Side-chain replacements in a minibinder designed against a gamma-glutamylcyclotransferase

Target, gamma-glutamylcyclotransferase from an Alphaproteobacteria bacterium: MPRARVTQQNRPAKLYFAYGSNMHMPSMRIRCPRARLLSTAMLSDWEFFINTQGYASIRPVDDQEVHGALWTIGPREEAALNLYEDIADQLYLRVTVNVISSRETYRDVLTYVATNRRPGRPRAGYMPLVHESAEQLDLPEGYRDFLRTWD

Starting binder, 67 residues: MSEYLKEGLNLFSKSYVAEDLLKSAQSRIKFLEESSDPEDEEEDKEELENRKEFVKAFLEKLKEAAQ

Computed backbone of the complex, before any changes:
Amino acid sequence: MPRARVTQQNRPAKLYFAYGSNMHMPSMRIRCPRARLLSTAMLSDWEFFINTQGYASIRPVDDQEVHGALWTIGPREEAALNLYEDIADQLYLRVTVNVISSRETYRDVLTYVATNRRPGRPRAGYMPLVHESAEQLDLPEGYRDFLRTWD
Amino acid sequence: MSEYLKEGLNLFSKSYVAEDLLKSAQSRIKFLEESSDPEDEEEDKEELENRKEFVKAFLEKLKEAAQ
Repeated sequence: MPRARVTQQNRPAKLYFAYGSNMHMPSMRIRCPRARLLSTAMLSDWEFFINTQGYASIRPVDDQEVHGALWTIGPREEAALNLYEDIADQLYLRVTVNVISSRETYRDVLTYVATNRRPGRPRAGYMPLVHESAEQLDLPEGYRDFLRTWD
Repeated sequence: MSEYLKEGLNLFSKSYVAEDLLKSAQSRIKFLEESSDPEDEEEDKEELENRKEFVKAFLEKLKEAAQ
């Protein structure tokens, strides 16, 4: 029986920036078990908000910033995220952004932006999950204070 | 059941976390059931069984907590 050979480069990796529920590591481990947290990251000139459907999104706003988790993902993780974000029904759209982590800029990073851009209120339980995630990731205190304005 | 799933069961007492963990497992089950990549067939089968076991155990814990 021939031996199977697995190379160290058998699946290409991609970077994914999460700013909402996918910052929650236990849930993300269940959704995308092969995703690896690379670091936290910051997205310049964007702002976090909750839309009228109660989903988190981001929008371009000068001099604002979004903090979140930067994940390494493979093609299967991207497919799972597309299903979770309901791309087929256009709940979210796939967007590429540039994010900063420590001293490095990461380009062409995947993120998801909701098609509904009207600000609203979060669904019950959503912001507590985001706050716990932001605390576990040790996101900046000023950013965590900003997130509390969406409670 | 894998270690991270067992750790997830310990978080059920936080209602907002519980809802997200359950939704996450159900979303992954749907993904695995819709996936047909033969390269991943054996891994997917094991993972799917683990997720179904997790959901069953999680719902039992929620039922016990409501009593």

The site on the target comprised a helical segment bearing Pro26, Ser27, Arg29, Ile30 and Arg31, the adjoining loop with Pro33 and Arg34, and helical patches spanning Arg76 to Tyr84 and Pro128 to Glu132. The binder laid its second helix across this surface, flanked by its first and third. All structures and binding effects reported here were predicted by computation, and none was measured experimentally. Each replacement was made in the template, the best design at that point.

Round 1. According to the structural model, A25K decreased binding to the target. Ala25, in binder helix 2, had only grazed target Ile30. Lysine rested against it, but binder Tyr4 and Leu5 lost their hold on Ile30, and Tyr4 also left target Arg29. Despite new contacts at binder positions 16 and 20, the longer chain probably crowded helix 1 away. Ala25 was retained.

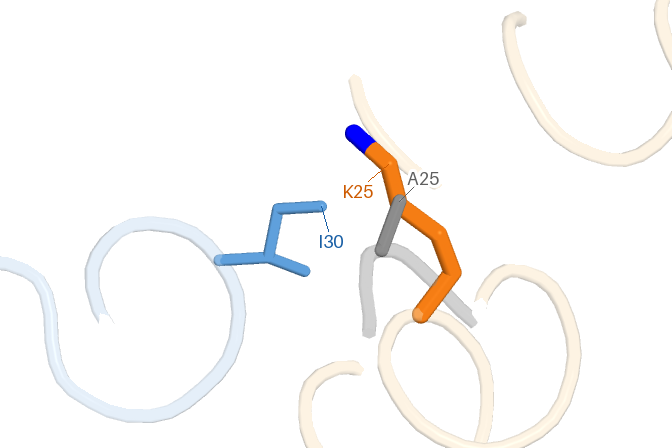
A25K beside target Ile30, with the old side chain in gray, the new one in orange and target residues in blue. The close-ups each come from a single predicted structure, whose polar contacts are dashed; the text follows the consensus of the predictions, so the two can differ.

Round 2. Next to the template, the S35E variant was predicted to bind far worse. Ser35, in a binder loop, lay at the fringe of target Arg76. Glutamate might seem a natural partner for arginine, but the variant could not be placed reliably on the target, so its contacts offered no explanation. The replacement was dropped.

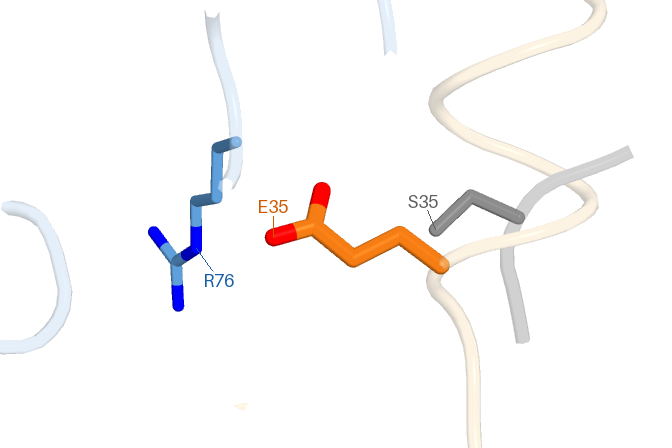
S35E and target Arg76.

Round 3. With K23W, the computed affinity was lowered. Both lysine and tryptophan at this helix 2 position leaned on target Tyr84. Binder Asp20 gained a hydrogen bond to Tyr84, but binder Ser24 left target Ser27, and binder Arg28 lost its hydrogen bond to the backbone of target Arg31. The bulky indole may have unsettled the helix, and Lys23 stayed.

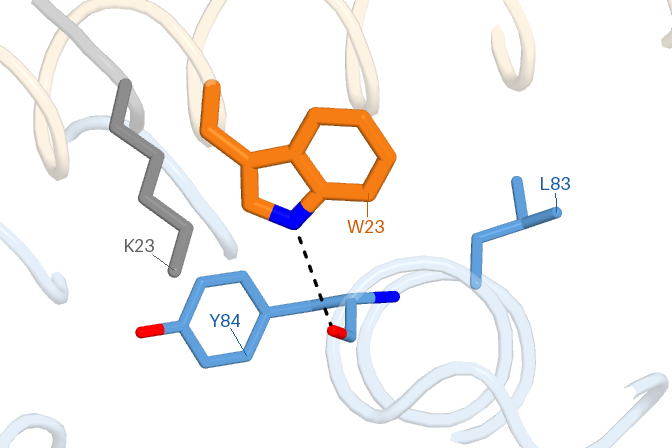
K23W with target Leu83 and Tyr84.

Round 4. In the model, Y16F greatly decreased binding. Tyr16, in binder helix 2, lay against target Gly125, Pro128 and Leu129 and hydrogen-bonded to Glu132. Phenylalanine, lacking the hydroxyl, lost that bond and shifted from Pro128 toward Arg123 and Tyr126, while binder Tyr4 and Leu5 parted from target Ile30. The hydroxyl plausibly held the ring in register. Tyr16 was kept.

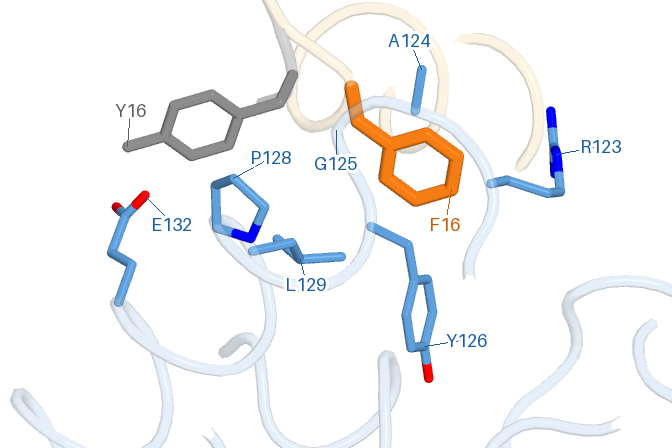
Y16F among target Arg123, Gly125, Tyr126, Pro128, Leu129 and Glu132.

Round 5. The R51Y variant was predicted to bind far better than the template. Like arginine, tyrosine at this helix 3 position lay against target Ile30 and hydrogen-bonded to its backbone. Binder Tyr4 now reached target Pro33 and binder Arg28 formed a salt bridge with target Glu77, although Ser24 and Phe31 of the binder left target Ser27 and Leu83, respectively. A rigid, neutral ring probably suited this hydrophobic spot, ringed by target arginines, better than a flexible cation. This variant became the template.

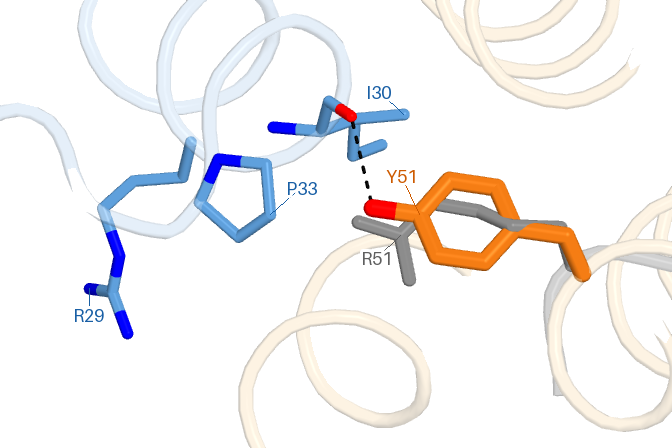
R51Y near target Arg29, Ile30 and Pro33.

Round 6. D20E raised the predicted affinity. In binder helix 2, glutamate preserved aspartate's salt bridge with target Arg31 and its contact with Leu129, but gave up the hydrogen bond to Ser27. Binder Ser24 regained its contact with target Ser27. The extra methylene may have eased the local fit, though the contacts did not clearly account for the gain. D20E was carried forward alongside R51Y.

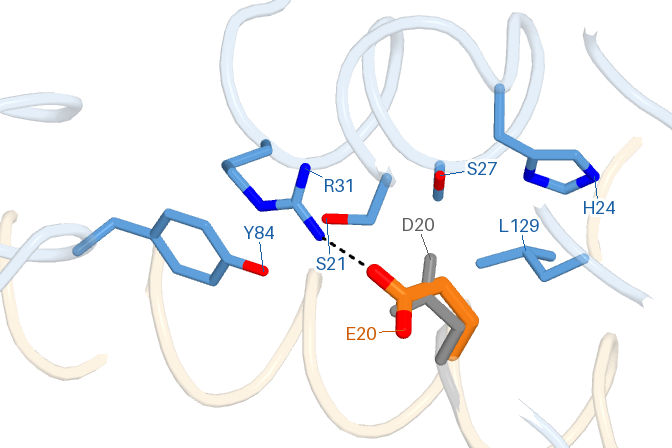
D20E with target Ser27, Arg31, Tyr84 and Leu129.

Round 7. The model indicated that E34L decreased binding. Glu34, in binder helix 2, had only brushed target Leu83, and leucine made a fuller hydrophobic contact there. However, the salt bridge between binder Arg28 and target Glu77 disappeared, which may have outweighed the added packing. The template kept Glu34.

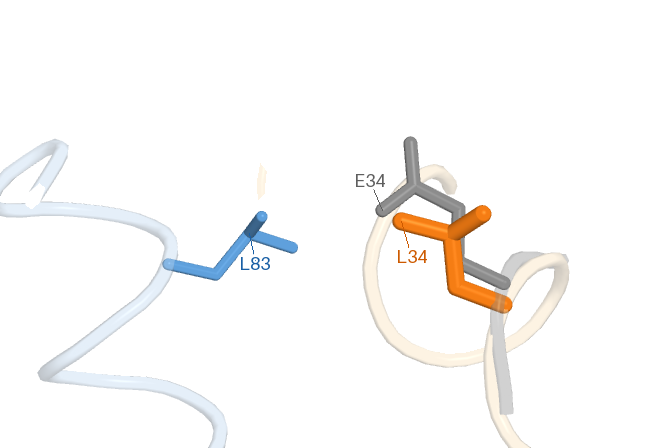
E34L beside target Leu83.

Round 8. Compared with the template, the F31L variant was expected to bind about equally well. Leucine covered the same target residues as phenylalanine had from helix 2, namely Arg76, Ala79 and Ala80, although binder Asp40 no longer rested against Arg76. This patch apparently accepted aliphatic as well as aromatic cover. With no gain, Phe31 remained.

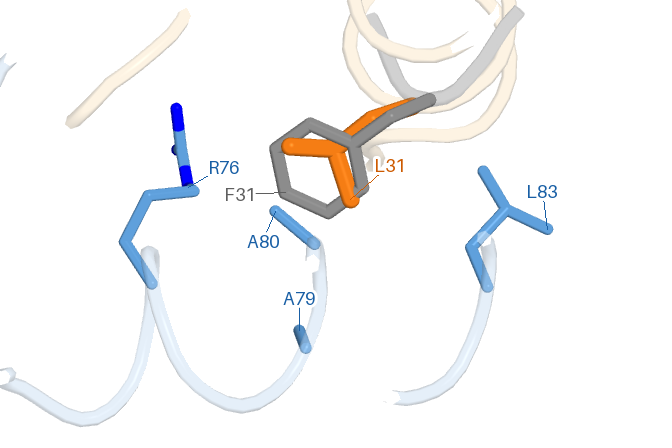
F31L over target Arg76, Ala79, Ala80 and Leu83.

Round 9. For Y4F, the modelled affinity was lower than that of the template. Phenylalanine in binder helix 1 met target Arg29, Ile30 and Pro33, just as tyrosine had. The contacts therefore left the loss unexplained, although the hydroxyl may have suited a partly exposed position. Tyr4 was retained.

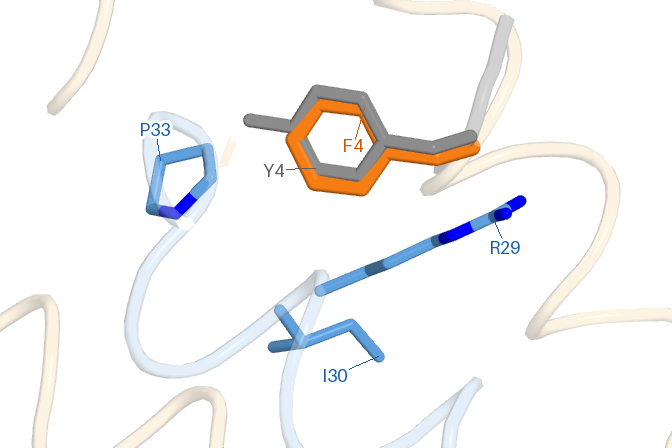
Y4F against target Arg29, Ile30 and Pro33.

Round 10. According to the model, Y16L sharply decreased binding. Leucine kept no lasting contact with the target, forfeiting both tyrosine's packing against Gly125, Pro128 and Leu129 and its hydrogen bond to Glu132. Together with Y16F, this suggested that hydrophobicity alone could not replace a long aromatic side chain with a polar tip. The template was unchanged.

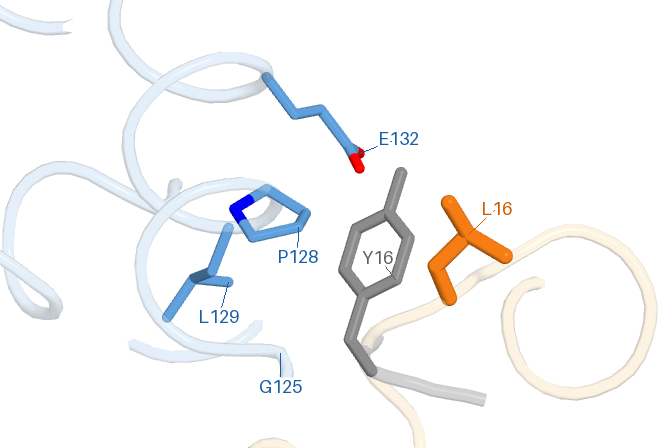
Y16L with target Gly125, Pro128, Leu129 and Glu132.

Round 11. The E20N variant was predicted to bind about as well as the template. Asparagine gave up the salt bridge with target Arg31, hydrogen-bonded to Ser27 and stayed against Leu129. A negative charge thus seemed dispensable here. The contacts did not reveal why aspartate, which made both polar interactions, had fared worse than glutamate. Glu20 stayed.

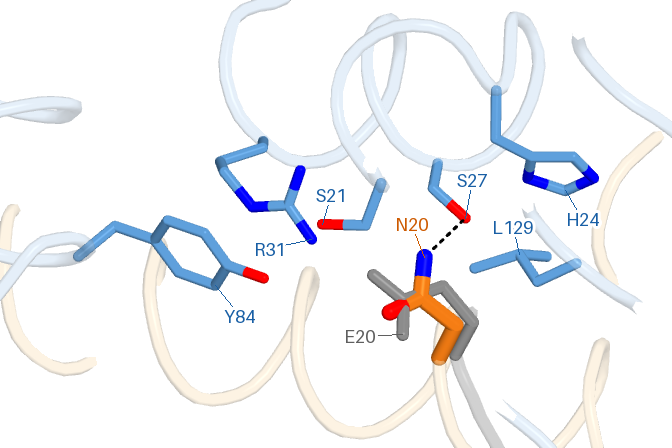
E20N near target Ser27, Arg31, Tyr84 and Leu129.

Round 12. With L21V, the computed affinity was essentially unchanged. Leu21, in binder helix 2, had nestled against target Pro26, Ser27 and Ile30. The shorter valine only skimmed Ser27 and Ile30, and binder Phe54 also lost touch with Ile30. These contacts apparently mattered less than their central location implied. Leu21 was kept.

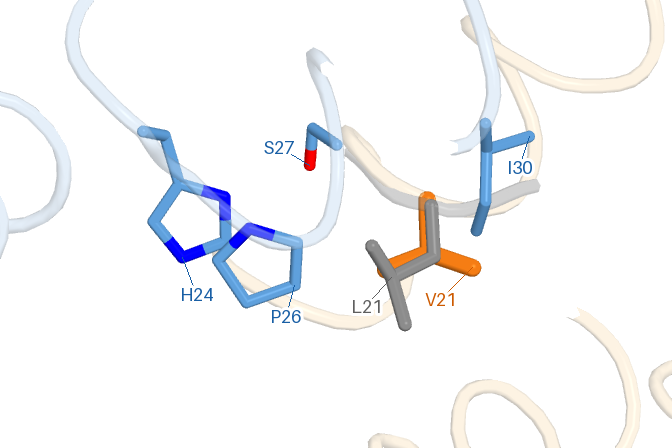
L21V facing target Pro26, Ser27 and Ile30.

Round 13. In the model, K30L left binding largely unaffected. Lysine and leucine in binder helix 2 both lay against target Leu83. The aliphatic stem of lysine probably already supplied what that hydrophobic neighbor could use. The replacement was not adopted.

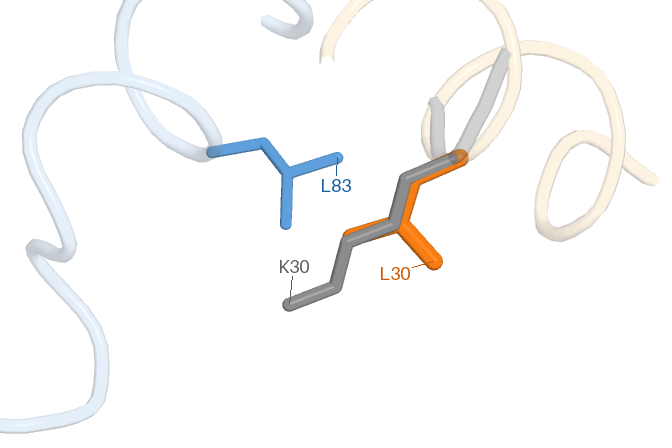
K30L next to target Leu83.

Round 14. Next to the template, the Y4H variant was expected to bind worse. Histidine kept tyrosine's contacts with target Ile30 and Pro33 but no longer reached Arg29. The smaller, more polar ring may have covered this surface less well, and with Y4F the result pointed to a preference for both ring size and hydroxyl. Tyr4 again remained.

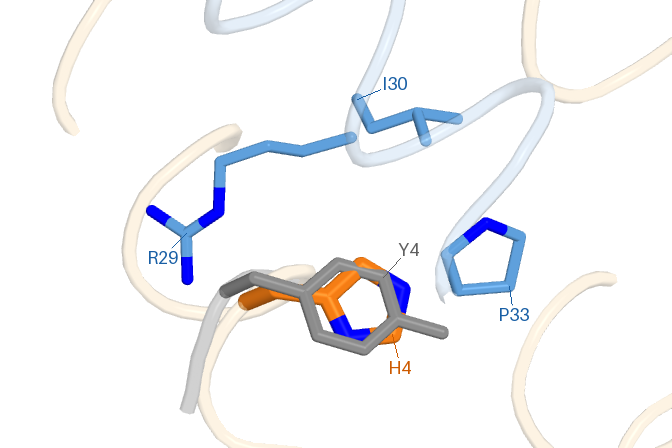
Y4H with target Arg29, Ile30 and Pro33.

Round 15. E43N neither raised nor lowered the predicted affinity appreciably. Glu43, in binder helix 3, had formed a salt bridge with target Arg34, whereas asparagine found no stable partner. Binder Ser35 gained a hydrogen bond to target Arg76. Either this compensated or the bridge had contributed little, as is common for exposed ion pairs. Glu43 was retained.

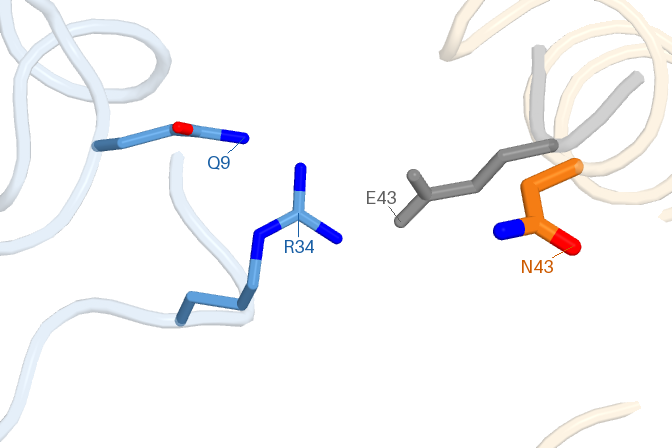
E43N near target Gln9 and Arg34.

Round 16. The model indicated that Y51S greatly decreased binding. Serine lost both the packing against target Ile30 and the hydrogen bond to its backbone, and binder Arg28 lost its salt bridge with target Glu77. Binder Ser35 gained a hydrogen bond to target Arg76. Unlike arginine and tyrosine, serine was presumably too short to span the gap from helix 3. Tyr51 stayed.

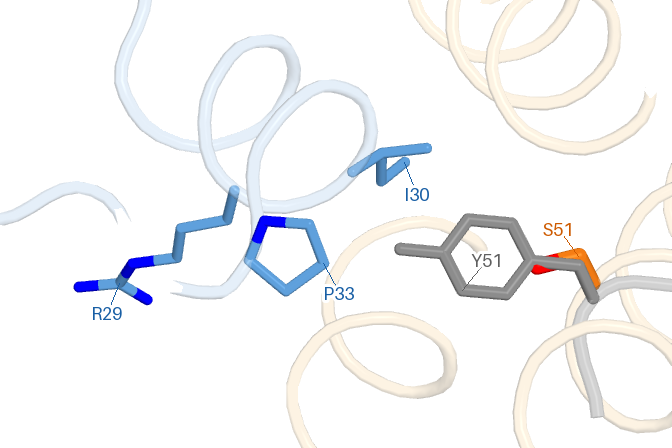
Y51S with target Arg29, Ile30 and Pro33.

Round 17. The D40S variant was predicted to bind about as well as the template. Asp40, in binder helix 3, had rested against target Arg76 and formed a salt bridge with it, while serine made only a glancing contact. Binder Asp44 also paired with Arg76, which may have made Asp40 redundant. The template was unchanged.

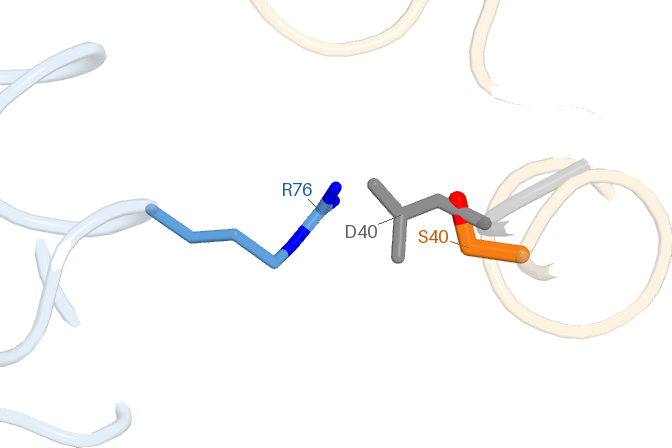
D40S beside target Arg76.

Round 18. With R28I, the modelled affinity fell steeply. From binder helix 2, Arg28 had hydrogen-bonded to the backbone of target Arg31, lain against Pro33 and paired with Glu77, despite the nearby positive charge of Arg76. Isoleucine merely grazed target Ile30, Arg31 and Ala80. Farther away, binder Tyr16 traded target Pro128 and Glu132 for Tyr126, and binder Glu20 left target Leu129. The arginine's polar reach probably helped set the position of the whole helix, and it was retained.

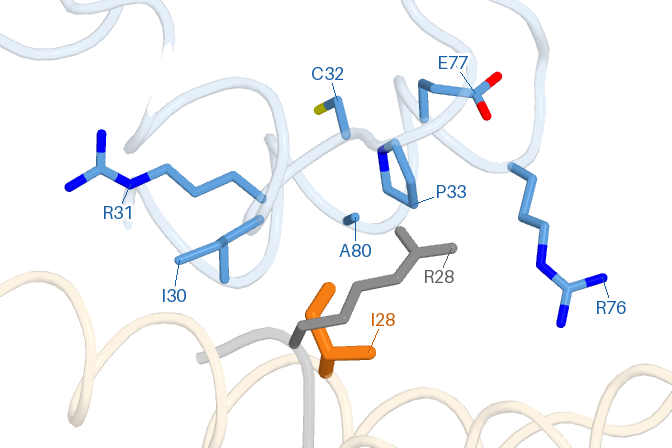
R28I among target Ile30, Arg31, Pro33, Arg76, Glu77 and Ala80.

Round 19. According to the structural model, A25Q strongly decreased binding. Glutamine made fuller contact with target Ile30 than alanine had, but binder Leu5 lost its contact with Ile30, binder Tyr51 its hydrogen bond to the Ile30 backbone, and binder Arg28 its salt bridge with target Glu77. Since neutral glutamine and charged lysine both fared poorly, size was the likely problem. Ala25 was kept.

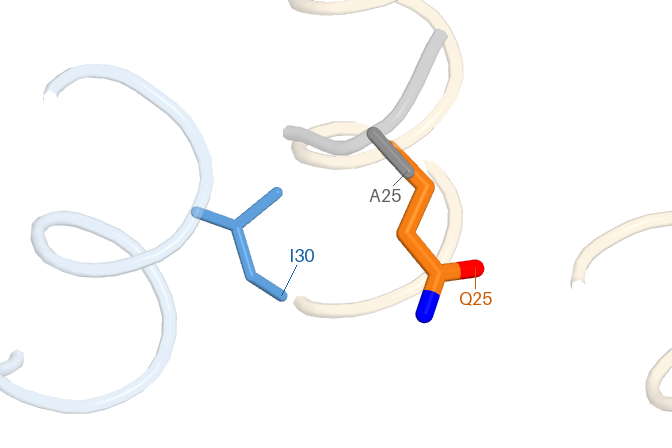
A25Q against target Ile30.

The best design overall carried R51Y+D20E. It was predicted to bind far better than the starting binder, and its interface was modelled with confidence.

Final binder: MSEYLKEGLNLFSKSYVAEELLKSAQSRIKFLEESSDPEDEEEDKEELENYKEFVKAFLEKLKEAAQ

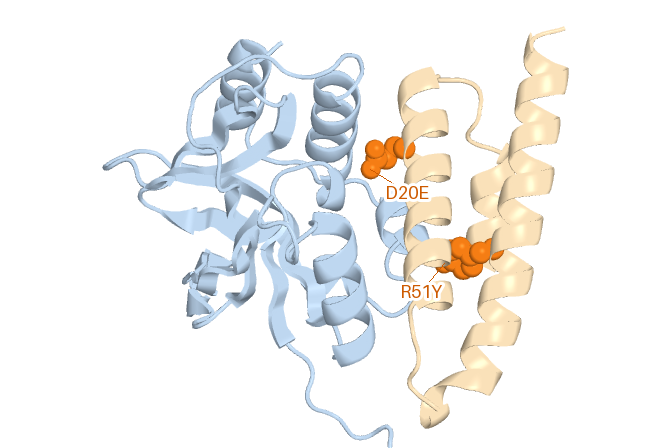
The final complex, with the target in pale blue, the binder in pale orange and the side chains that differ from the start as orange spheres.

Taken together, the predictions favored a binder that enclosed target Ile30 and was secured on either side by long side chains with polar tips. In the binder, they favored tyrosine at position 51 to cover Ile30 and bond to its backbone, tyrosine at 4 against target Arg29, Ile30 and Pro33, and tyrosine at 16 to lie along target Gly125, Pro128 and Leu129 while reaching Glu132. Arginine was preferred at 28, linking the backbone of target Arg31 with Glu77, and a small alanine at 25. At binder position 20, glutamate was favored over aspartate, with asparagine about equal to glutamate.

The predictions tolerated, one at a time, valine at binder position 21, leucine at 30 or 31, and loss of the acid at 40 or 43. They disfavored long side chains at 25, shortening at 28 or 51, and the tested substitutes for tyrosine at 4 and 16, as well as tryptophan at 23, leucine at 34 and glutamate at 35. A fuller local contact brought no predicted benefit when it came at the cost of the surrounding interactions.